Researcher: The target is gamma-soluble NSF attachment protein from Rhabditida, identified by orthology, and possibly just one domain of it: MQEPGRVCQLTTALVLVQLARGDSVAAMKSFQNSFRCEGFEHSEEARTCNALISTFESGDNKAFQEVLQRPILRTMDNEYLRLMKKLKVEDELKSSEHVGGGAEFVNQEGEEEDEDEDLK

The starting nanobody, numbered sequentially along its chain, is: QVQLQESGGGLVQAGGSLRLSCAASGGTSGINSMGWFRQAPGKEREFVAASIRILGSTYYADSVRGRFTISRDNAKNTVYLEMNSLKPEDTAVYYCAASSFLFLSENTQSLVDFWGQGTQVTVSS

Predicted starting complex, target first:
């Protein structure tokens, strides 16, 4: 059985990457699978991942950004801190009725893939 | 505070059907999953089914998959458990459960924030 800390860190990183790609279904599955490891349910990482996914899905970028400011996320390696700077929730009031959110699947090469995963 | 009110239990013959209801009231905005656990006399409480508010996902224990269906009515803050093809082994007290987490299963019973009082289901042979 892996130590809860290692499962918690892996799960958190995976959820962040999956949300950055706009794949909240994958993020939720990864989160749910981590409950197979004893102790994950009591971890701060579990509570934080739960909040990340739920605020992302609700379309509330203000709440989502508040979760990203939690100390547990601010202590992650620099690559994840840089990812979190780009991470945002698409405008919740338009994405459910319009094709706006994530609609730009394929950008021109000159379109700076920097916005790449933050679309959503 | 969240309050859960179950109804719909009773006595039914094997092969029969029952529909359980659980209405949530109070400060329900923090609830992300609702579901059912059950406990037969002398046994541990076990997971039956869960409905996740976000994404509409549902999960079932293997012993009830294909026979039980969980659903919800958002306007009433109510979840339902349609139990078909009932067996004597389904006899138990059924408890409604609610959690702030996006997942409920046999491994996450400790994450249940609120429990109902329980409703008895008895399946006669």
């Amino acid at each position: 059985m892996q130590e809860p800390g290692r499962v918690c860190q892996l799960t958190t990183a995976l959820v962040l990457v999956q949300l950055a790609r706009g794949d909240s279904v994958a993020a939720m599955k990864s989160f749910q699978n981590s409950f197979r490891c004893e102790g994950f349910e009591h971890s701060e990482e579990a509570r934080t991942c739960n909040a990340l996914i739920s605020t992302f899905e609700s379309g509330d970028n203000k709440a989502f950004q508040e979760v990203l400011q939690r100390p547990i996320l601010r202590t992650m390696d620099n690559e994840y801190l840089r990812l979190m700077k780009k991470l945002k929730v698409e405008d919740e009031l338009k994405s459910s009725e319009h094709v706006g959110g994530g609609a730009e699947f394929v950008n021109q090469e000159g379109e700076e893939e920097d916005e790449d995963e933050d679309l959503k | 505070q969240v309050q859960l009110q179950e109804s719909g239990g009773g006595l039914v013959q094997a092969g029969g059907s029952l529909r359980l209801s659980c209405a949530a009231s109070g400060g329900t905005s923090g609830i992300n999953s609702m579901g059912w656990f059950r406990q037969a006399p002398g046994k541990e409480r076990e997971f039956v089914a869960a409905s996740i508010r976000i994404l509409g996902s549902t999960y079932y224990a293997d012993s009830v998959r294909g026979r039980f269906t969980i659903s919800r009515d958002n306007a009433k803050n109510t979840v339902y458990l349609e139990m078909n093809s009932l067996k004597p082994e389904d006899t138990a007290v059924y408890y409604c459960a609610a959690s702030s987490f996006l997942f409920l299963s046999e491994n996450t019973q400790s994450l249940v924030d609120f429990w109902g009082q329980g409703t008895q289901v008895t399946v006669s042979s």

Modeller: Every structure and effect on binding here is a prediction, presumably a reasonable guess but never a measurement.

Researcher: Step 1 makes the replacements F101V and L111Y in CDR3. Binder F101 lies against target F31, F35, A46, R47 and N50, and binder L111 against target F35 and E41. What happens?

Modeller: The pair is predicted to be very harmful, and no reliable binding position emerges. Valine may be too small to stand in for the ring, though the tyrosine could also be responsible.

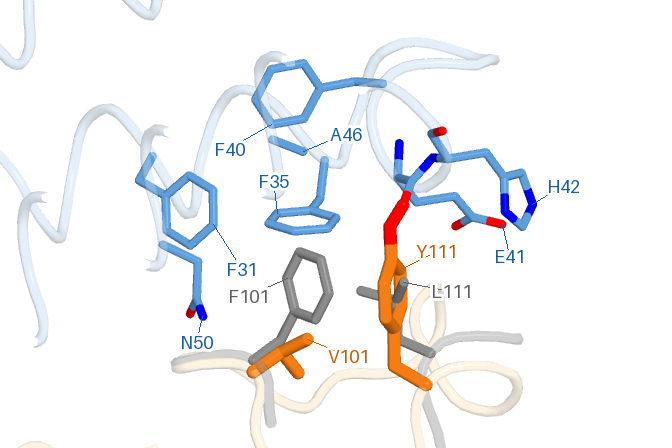
F101V and L111Y near target F31, F35 and E41, with old side chains gray, new ones orange and target residues blue. The close-ups each come from a single predicted structure, whose polar contacts are dashed; a bond that most other predictions lack is treated as absent in the text.

Researcher: Step 2 tries L55Q and Y59L in CDR2. Binder L55 touches target V25, M28 and E57, while Y59 hydrogen-bonds to target Q32.

Modeller: Predicted binding is weaker. Q55 keeps target V25 and M28 and hydrogen-bonds to E57 and the S24 backbone. However, L59 makes no lasting contact, and binder L102 loses its backbone hydrogen bond to target Q32. Losing both bonds to Q32 may outweigh the gains.

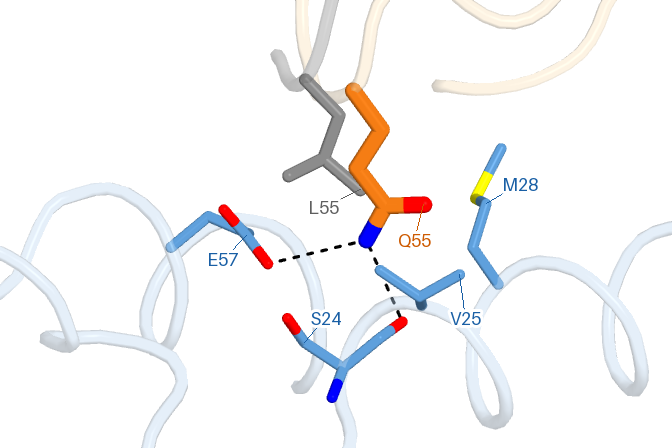
L55Q beside target S24, V25, M28 and E57.

Researcher: Step 3 combines I54V, F101I and L111F. Binder I54 rests on target S54 and E57, F101 on the patch around target F31 and F35, and L111 on target F35 and E41.

Modeller: The modelled interface deteriorates sharply, and the nanobody shifts. V54 keeps only target E57, and I101 only F31 and N50, while F111 retains the leucine's partners. Poorer coverage at 101 is a plausible cause.

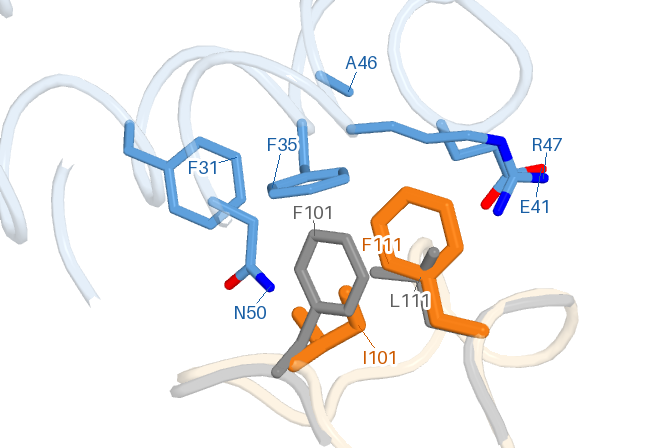
F101I and L111F near target F31, F35, E41 and N50, with the old binder superposed on the new pose.

Researcher: What about L55G, N107R and L111R in step 4? Binder L55 meets target V25, M28 and E57, N107 has no stable partner, and L111 meets target F35 and E41.

Modeller: Together they are predicted to be harmless but no better, so the parent sequence stays. G55 loses the leucine's contacts. R107 touches target E38 and E41 and hydrogen-bonds to the F35 backbone. R111 bonds to the backbone of target E41 but sits near the like-charged R47. Gains and losses may cancel.

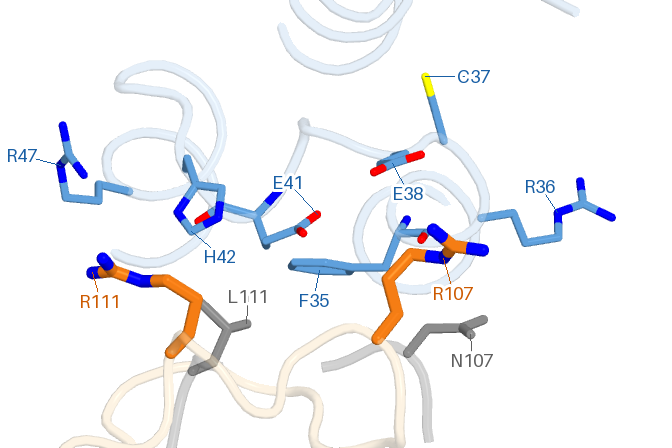
L111R and N107R near target F35, E38, E41 and R47.

Researcher: Step 5 brings I54P, F101L and S110V. Binder I54 contacts target S54 and E57, F101 covers the F31 and F35 patch, and S110 only grazes target E41 and H42.

Modeller: The calculation strongly disfavors this set. The binder moves, P54 hardly reaches the target, and binder L55 loses target E57. V110 remains peripheral. L101 holds target F31, F35 and N50 but not A46 or R47, so both loops probably fit less well.

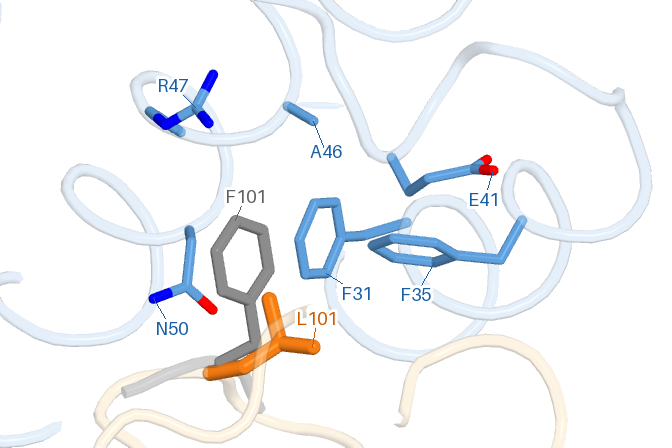
F101L among target F31, F35, A46, R47 and N50.

Researcher: Step 6 is L55N, L102Q and F103H. Binder L55 touches target V25, M28 and E57. L102 touches target M28, N50, I53 and S54, with backbone hydrogen bonds to Q32 and N50. F103 lies on target Q32 and F35.

Modeller: Predicted binding is about unchanged, despite a shifted pose. N55 merely brushes target M28, and H103 keeps F35. Q102 touches target M28 and F31, preserves both backbone bonds and adds a hydrogen bond to S54. A polar side chain therefore seems tolerable at 102 when its backbone stays anchored.

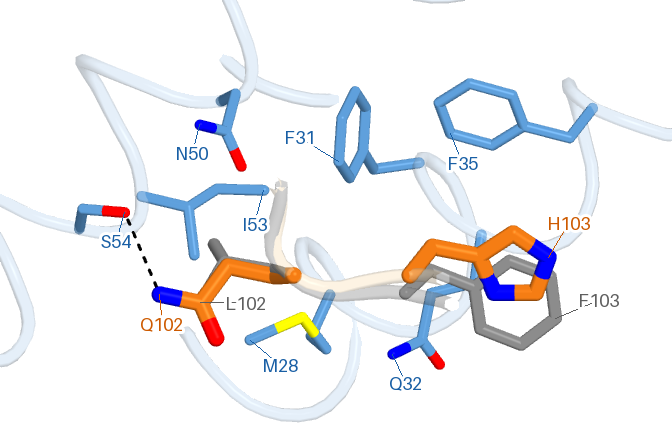
L102Q and F103H near target M28, Q32, F35, N50 and S54.

Researcher: Step 7 puts in L102Y and L111F. Binder L102 sits among target M28, N50, I53 and S54, and L111 beside target F35 and E41.

Modeller: This is expected to hurt badly, with no dependable pose. F111 could make the leucine's contacts in step 3, which points tentatively to the tyrosine being too bulky for 102.

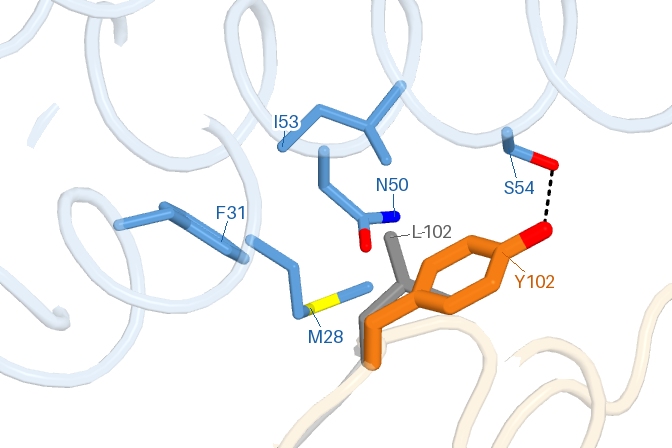
L102Y near target M28, F31, N50, I53 and S54.

Researcher: Step 8 pairs N32S in CDR1 with L111K. Binder N32 only skims target N50 and S54, and L111 contacts target F35 and E41.

Modeller: Predicted binding is much weaker, and the nanobody finds no convincing placement. The contacts don't explain this well, since N32 contributes few and a positive charge at 111 was tolerated in step 4.

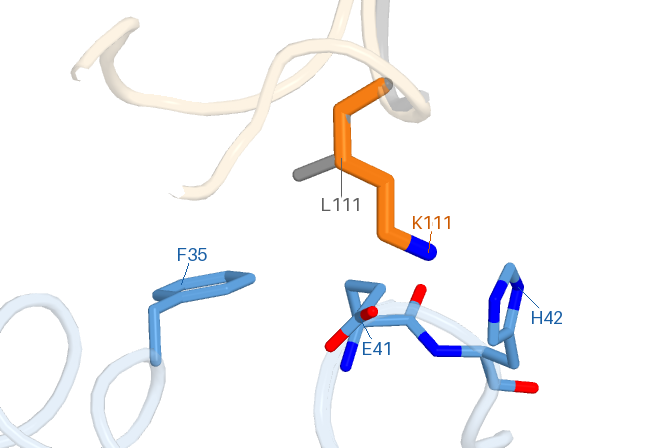
L111K near target F35, E41 and H42, with the variant superposed on the earlier pose.

Researcher: Step 9 tests L55V and F101Y. Binder L55 lies on target V25, M28 and E57, and F101 on target F31, F35, A46, R47 and N50.

Modeller: The modelled interface deteriorates. Y101 keeps all the phenylalanine's partners, but V55 scarcely reaches target V25 and M28. Binder L102 gains target F31 and loses its backbone bond to Q32. That bond also disappeared in step 2, so its loss may matter.

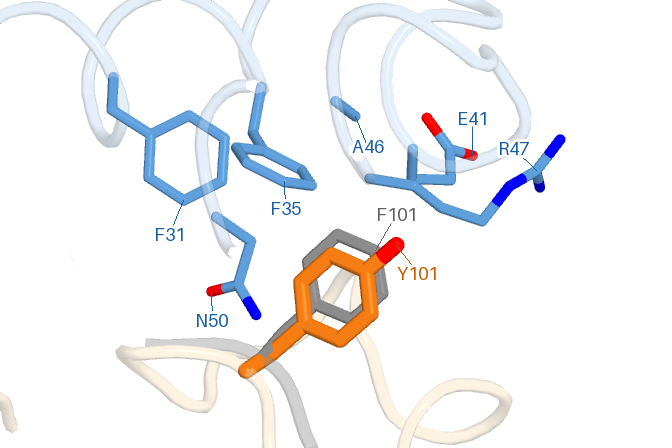
F101Y among target F31, F35, A46, R47 and N50.

Researcher: In step 10, F101Y comes with L111R. Both old binder residues touch target F35, with F101 also reaching R47 and L111 reaching E41.

Modeller: These are strongly disfavored by the calculation, which settles on no trustworthy pose. Each replacement allowed a pose in other company. Perhaps the added hydroxyl and the arginine are hard to accommodate together near target R47.

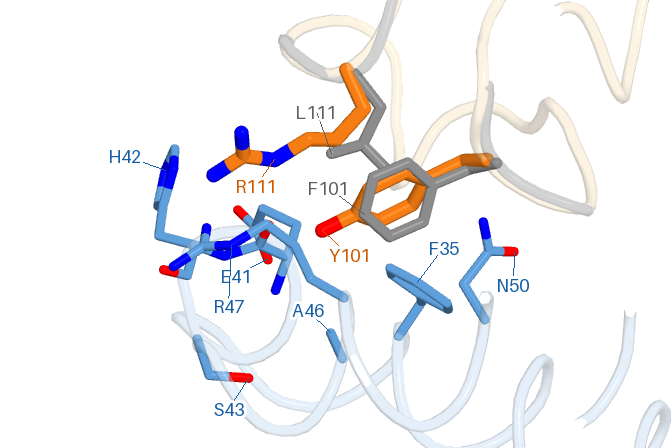
F101Y and L111R near target F35, E41 and R47, with the variant superposed on the earlier pose.

Researcher: Step 11 introduces F101P and L102P. Binder F101 covers the target's F31 and F35 patch, and the L102 backbone bonds to target Q32 and N50.

Modeller: The prolines are predicted to be very harmful, leaving no credible complex. Proline has no backbone NH to donate and restricts loop shape, so this likely disrupts the anchoring as well as removing the ring.

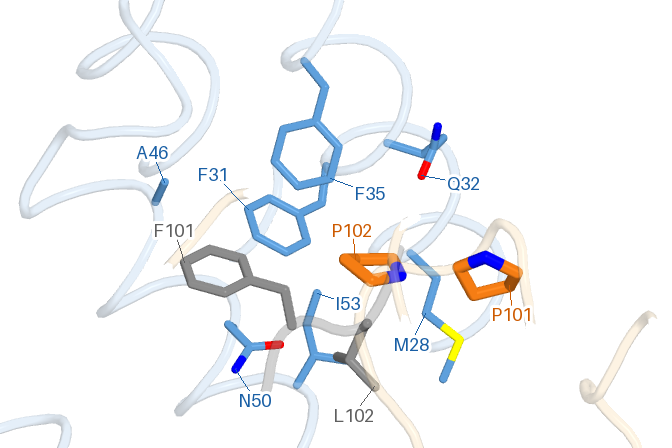
L102P and F101P near target F31, Q32, F35 and N50.

Researcher: Step 12 has S57E and F103I. Binder S57 in CDR2 just brushes target M28, and F103 rests on target Q32 and F35.

Modeller: Predicted binding is stronger, and this becomes the parent sequence. Binder E57 lies against target M28 and forms a salt bridge with K29. I103 keeps target Q32 and F35, although binder L102 stops packing against N50. The charge pair may help, and 103 apparently needs no ring, but the two effects aren't separated.

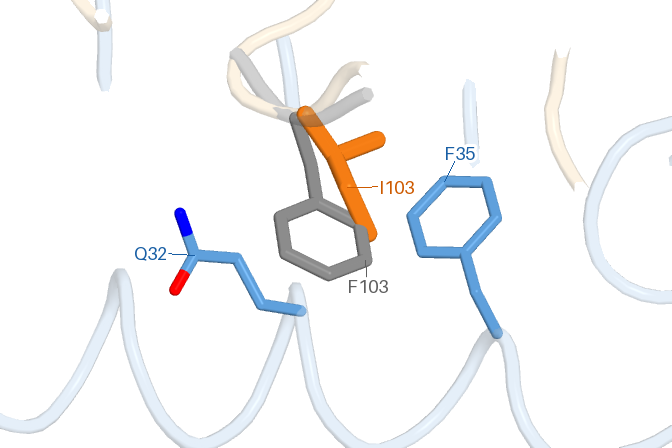
F103I beside target Q32 and F35.

Researcher: Step 13 applies Y59K, F101L and I103E to that parent. Binder Y59 hydrogen-bonds to target Q32, F101 spans target F31 to N50, and I103 touches target Q32 and F35.

Modeller: The set is expected to hurt greatly. K59 hardly meets target Q32, and L101 keeps only F35 and N50. E103 retains its neighbors but puts a charge against target F35. Binder E57 also loses target M28, and L111 loses F35. Thinner hydrophobic coverage is a likely reason.

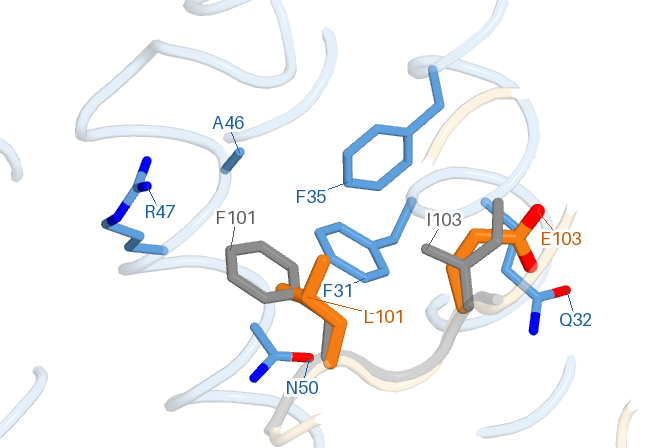
F101L and I103E near target F31, Q32, F35 and N50.

Researcher: Step 14 makes N32H and I52Y. Binder N32 lightly touches target N50 and S54, and I52 in CDR2 lightly touches target M28 and Q32.

Modeller: The calculation is about neutral, so neither is kept. H32 has no lasting contact, while Y52 lies on target M28 and Q32 and hydrogen-bonds to the latter. Binder Y59 loses its own bond to Q32, and binder E57 loses target M28 and the K29 salt bridge. It looks like an even trade.

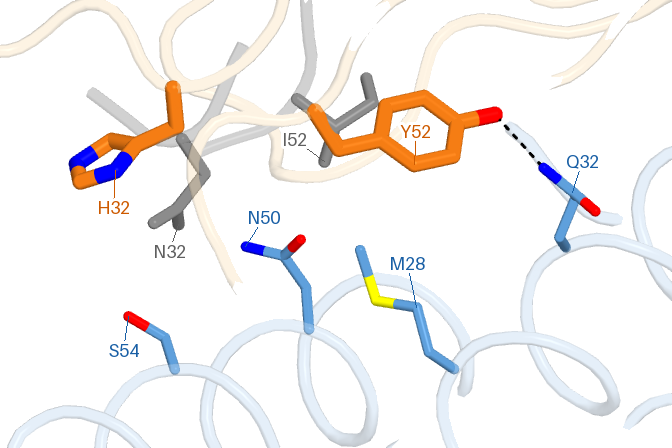
I52Y and N32H near target M28, Q32, N50 and S54.

Researcher: Step 15 changes CDR3 with S100A, F101H and L102N. The binder's S100 backbone bonds to target N50, and F101 covers the F31 and F35 patch. L102 touches target M28, F31 and I53, with backbone bonds to Q32 and N50.

Modeller: Predicted binding is far weaker, with no well-defined pose. Smaller, more polar residues at both 101 and 102 may leave too little to cover this hydrophobic surface.

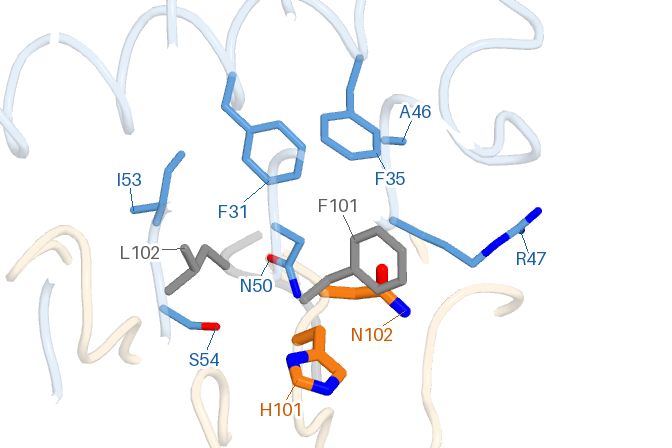
L102N and F101H near target F31, F35, N50 and I53, with the variant superposed on the earlier pose.

Researcher: Step 16 tries L55R and F101W. Binder L55 now touches target V25 and M28, and F101 touches target F31, F35, A46, R47 and N50.

Modeller: The pair is predicted to be helpful, and both enter the parent sequence. W101 keeps all those partners with a broader ring. R55 retains target V25 and forms a salt bridge with target E57. Binder R53 gains a hydrogen bond to the target's S54 backbone, and binder I54 gains target S24 and I53, while L102 loses M28. Fuller packing and charge pairing could both contribute.

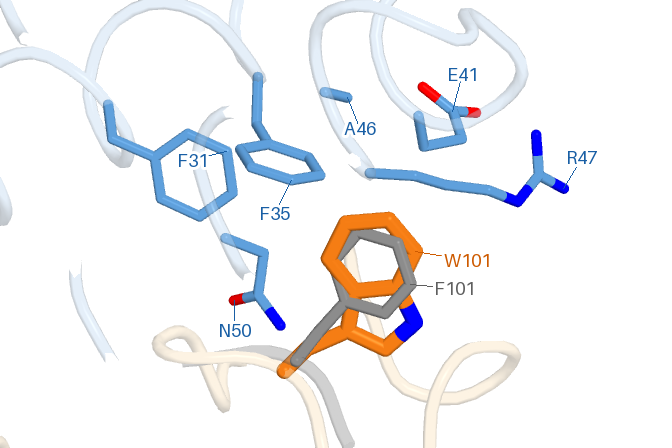
F101W among target F31, F35, A46, R47 and N50.

Researcher: Step 17 combines I54V, E57Y and N107R. Binder I54 touches target S24, M28, I53 and E57. Binder E57 lies on target V25 and M28 and pairs with K29, and N107 has no stable partner.

Modeller: The modelled interface improves, and all three are kept. In a shifted pose, V54 contacts target S24, V25, M28 and E57, and Y57 lies across V25, M28 and K29. R107 only grazes target R36. Binder R55 adds a backbone bond to target E57 and T108 gains F35, while Y59 loses its bond to Q32. Better CDR2 packing may more than repay the lost K29 salt bridge.

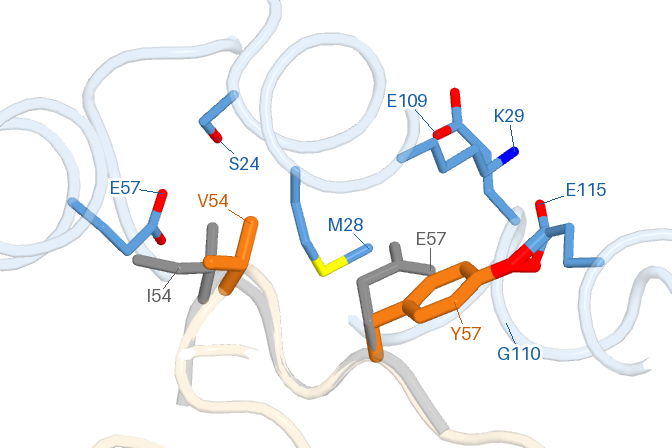
I54V and E57Y near target S24, M28, K29 and E57, with the old binder superposed on the new pose.

Researcher: Which design is best overall?

Modeller: The one from step 17, carrying I54V, L55R, S57Y, F101W, F103I and N107R relative to the start. Its predicted binding is far stronger, and its interface is modelled with confidence: QVQLQESGGGLVQAGGSLRLSCAASGGTSGINSMGWFRQAPGKEREFVAASIRVRGYTYYADSVRGRFTISRDNAKNTVYLEMNSLKPEDTAVYYCAASSWLILSERTQSLVDFWGQGTQVTVSS

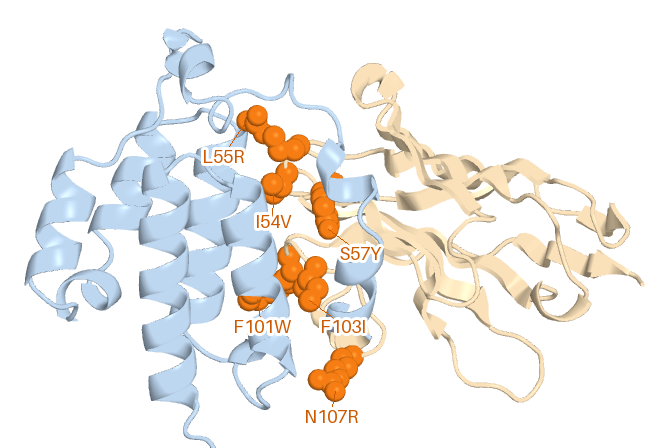
The whole final complex, with the target pale blue, the binder pale orange and side chains that differ from the start as orange spheres.

Researcher: What does this target want from a binder?

Modeller: The predictions favor a large hydrophobic ring, tryptophan or phenylalanine, at binder 101, covering target F31, F35, A46, R47 and N50. They favor backbone hydrogen bonds from binder 100 and 102 to target N50, and from 102 to Q32. Position 102 suits a medium side chain such as leucine, with glutamine tolerated, while binder I103, T108 and L111 surround target F35.

In CDR2, they favor valine at 54 and tyrosine at 57 over target V25 and M28, with arginine at 55 pairing with target E57.

They argue against smaller residues or tyrosine at 101, tyrosine at 102, prolines in these loops and, less clearly, replacing L111. Since the replacements always came in groups, each single preference remains an inference.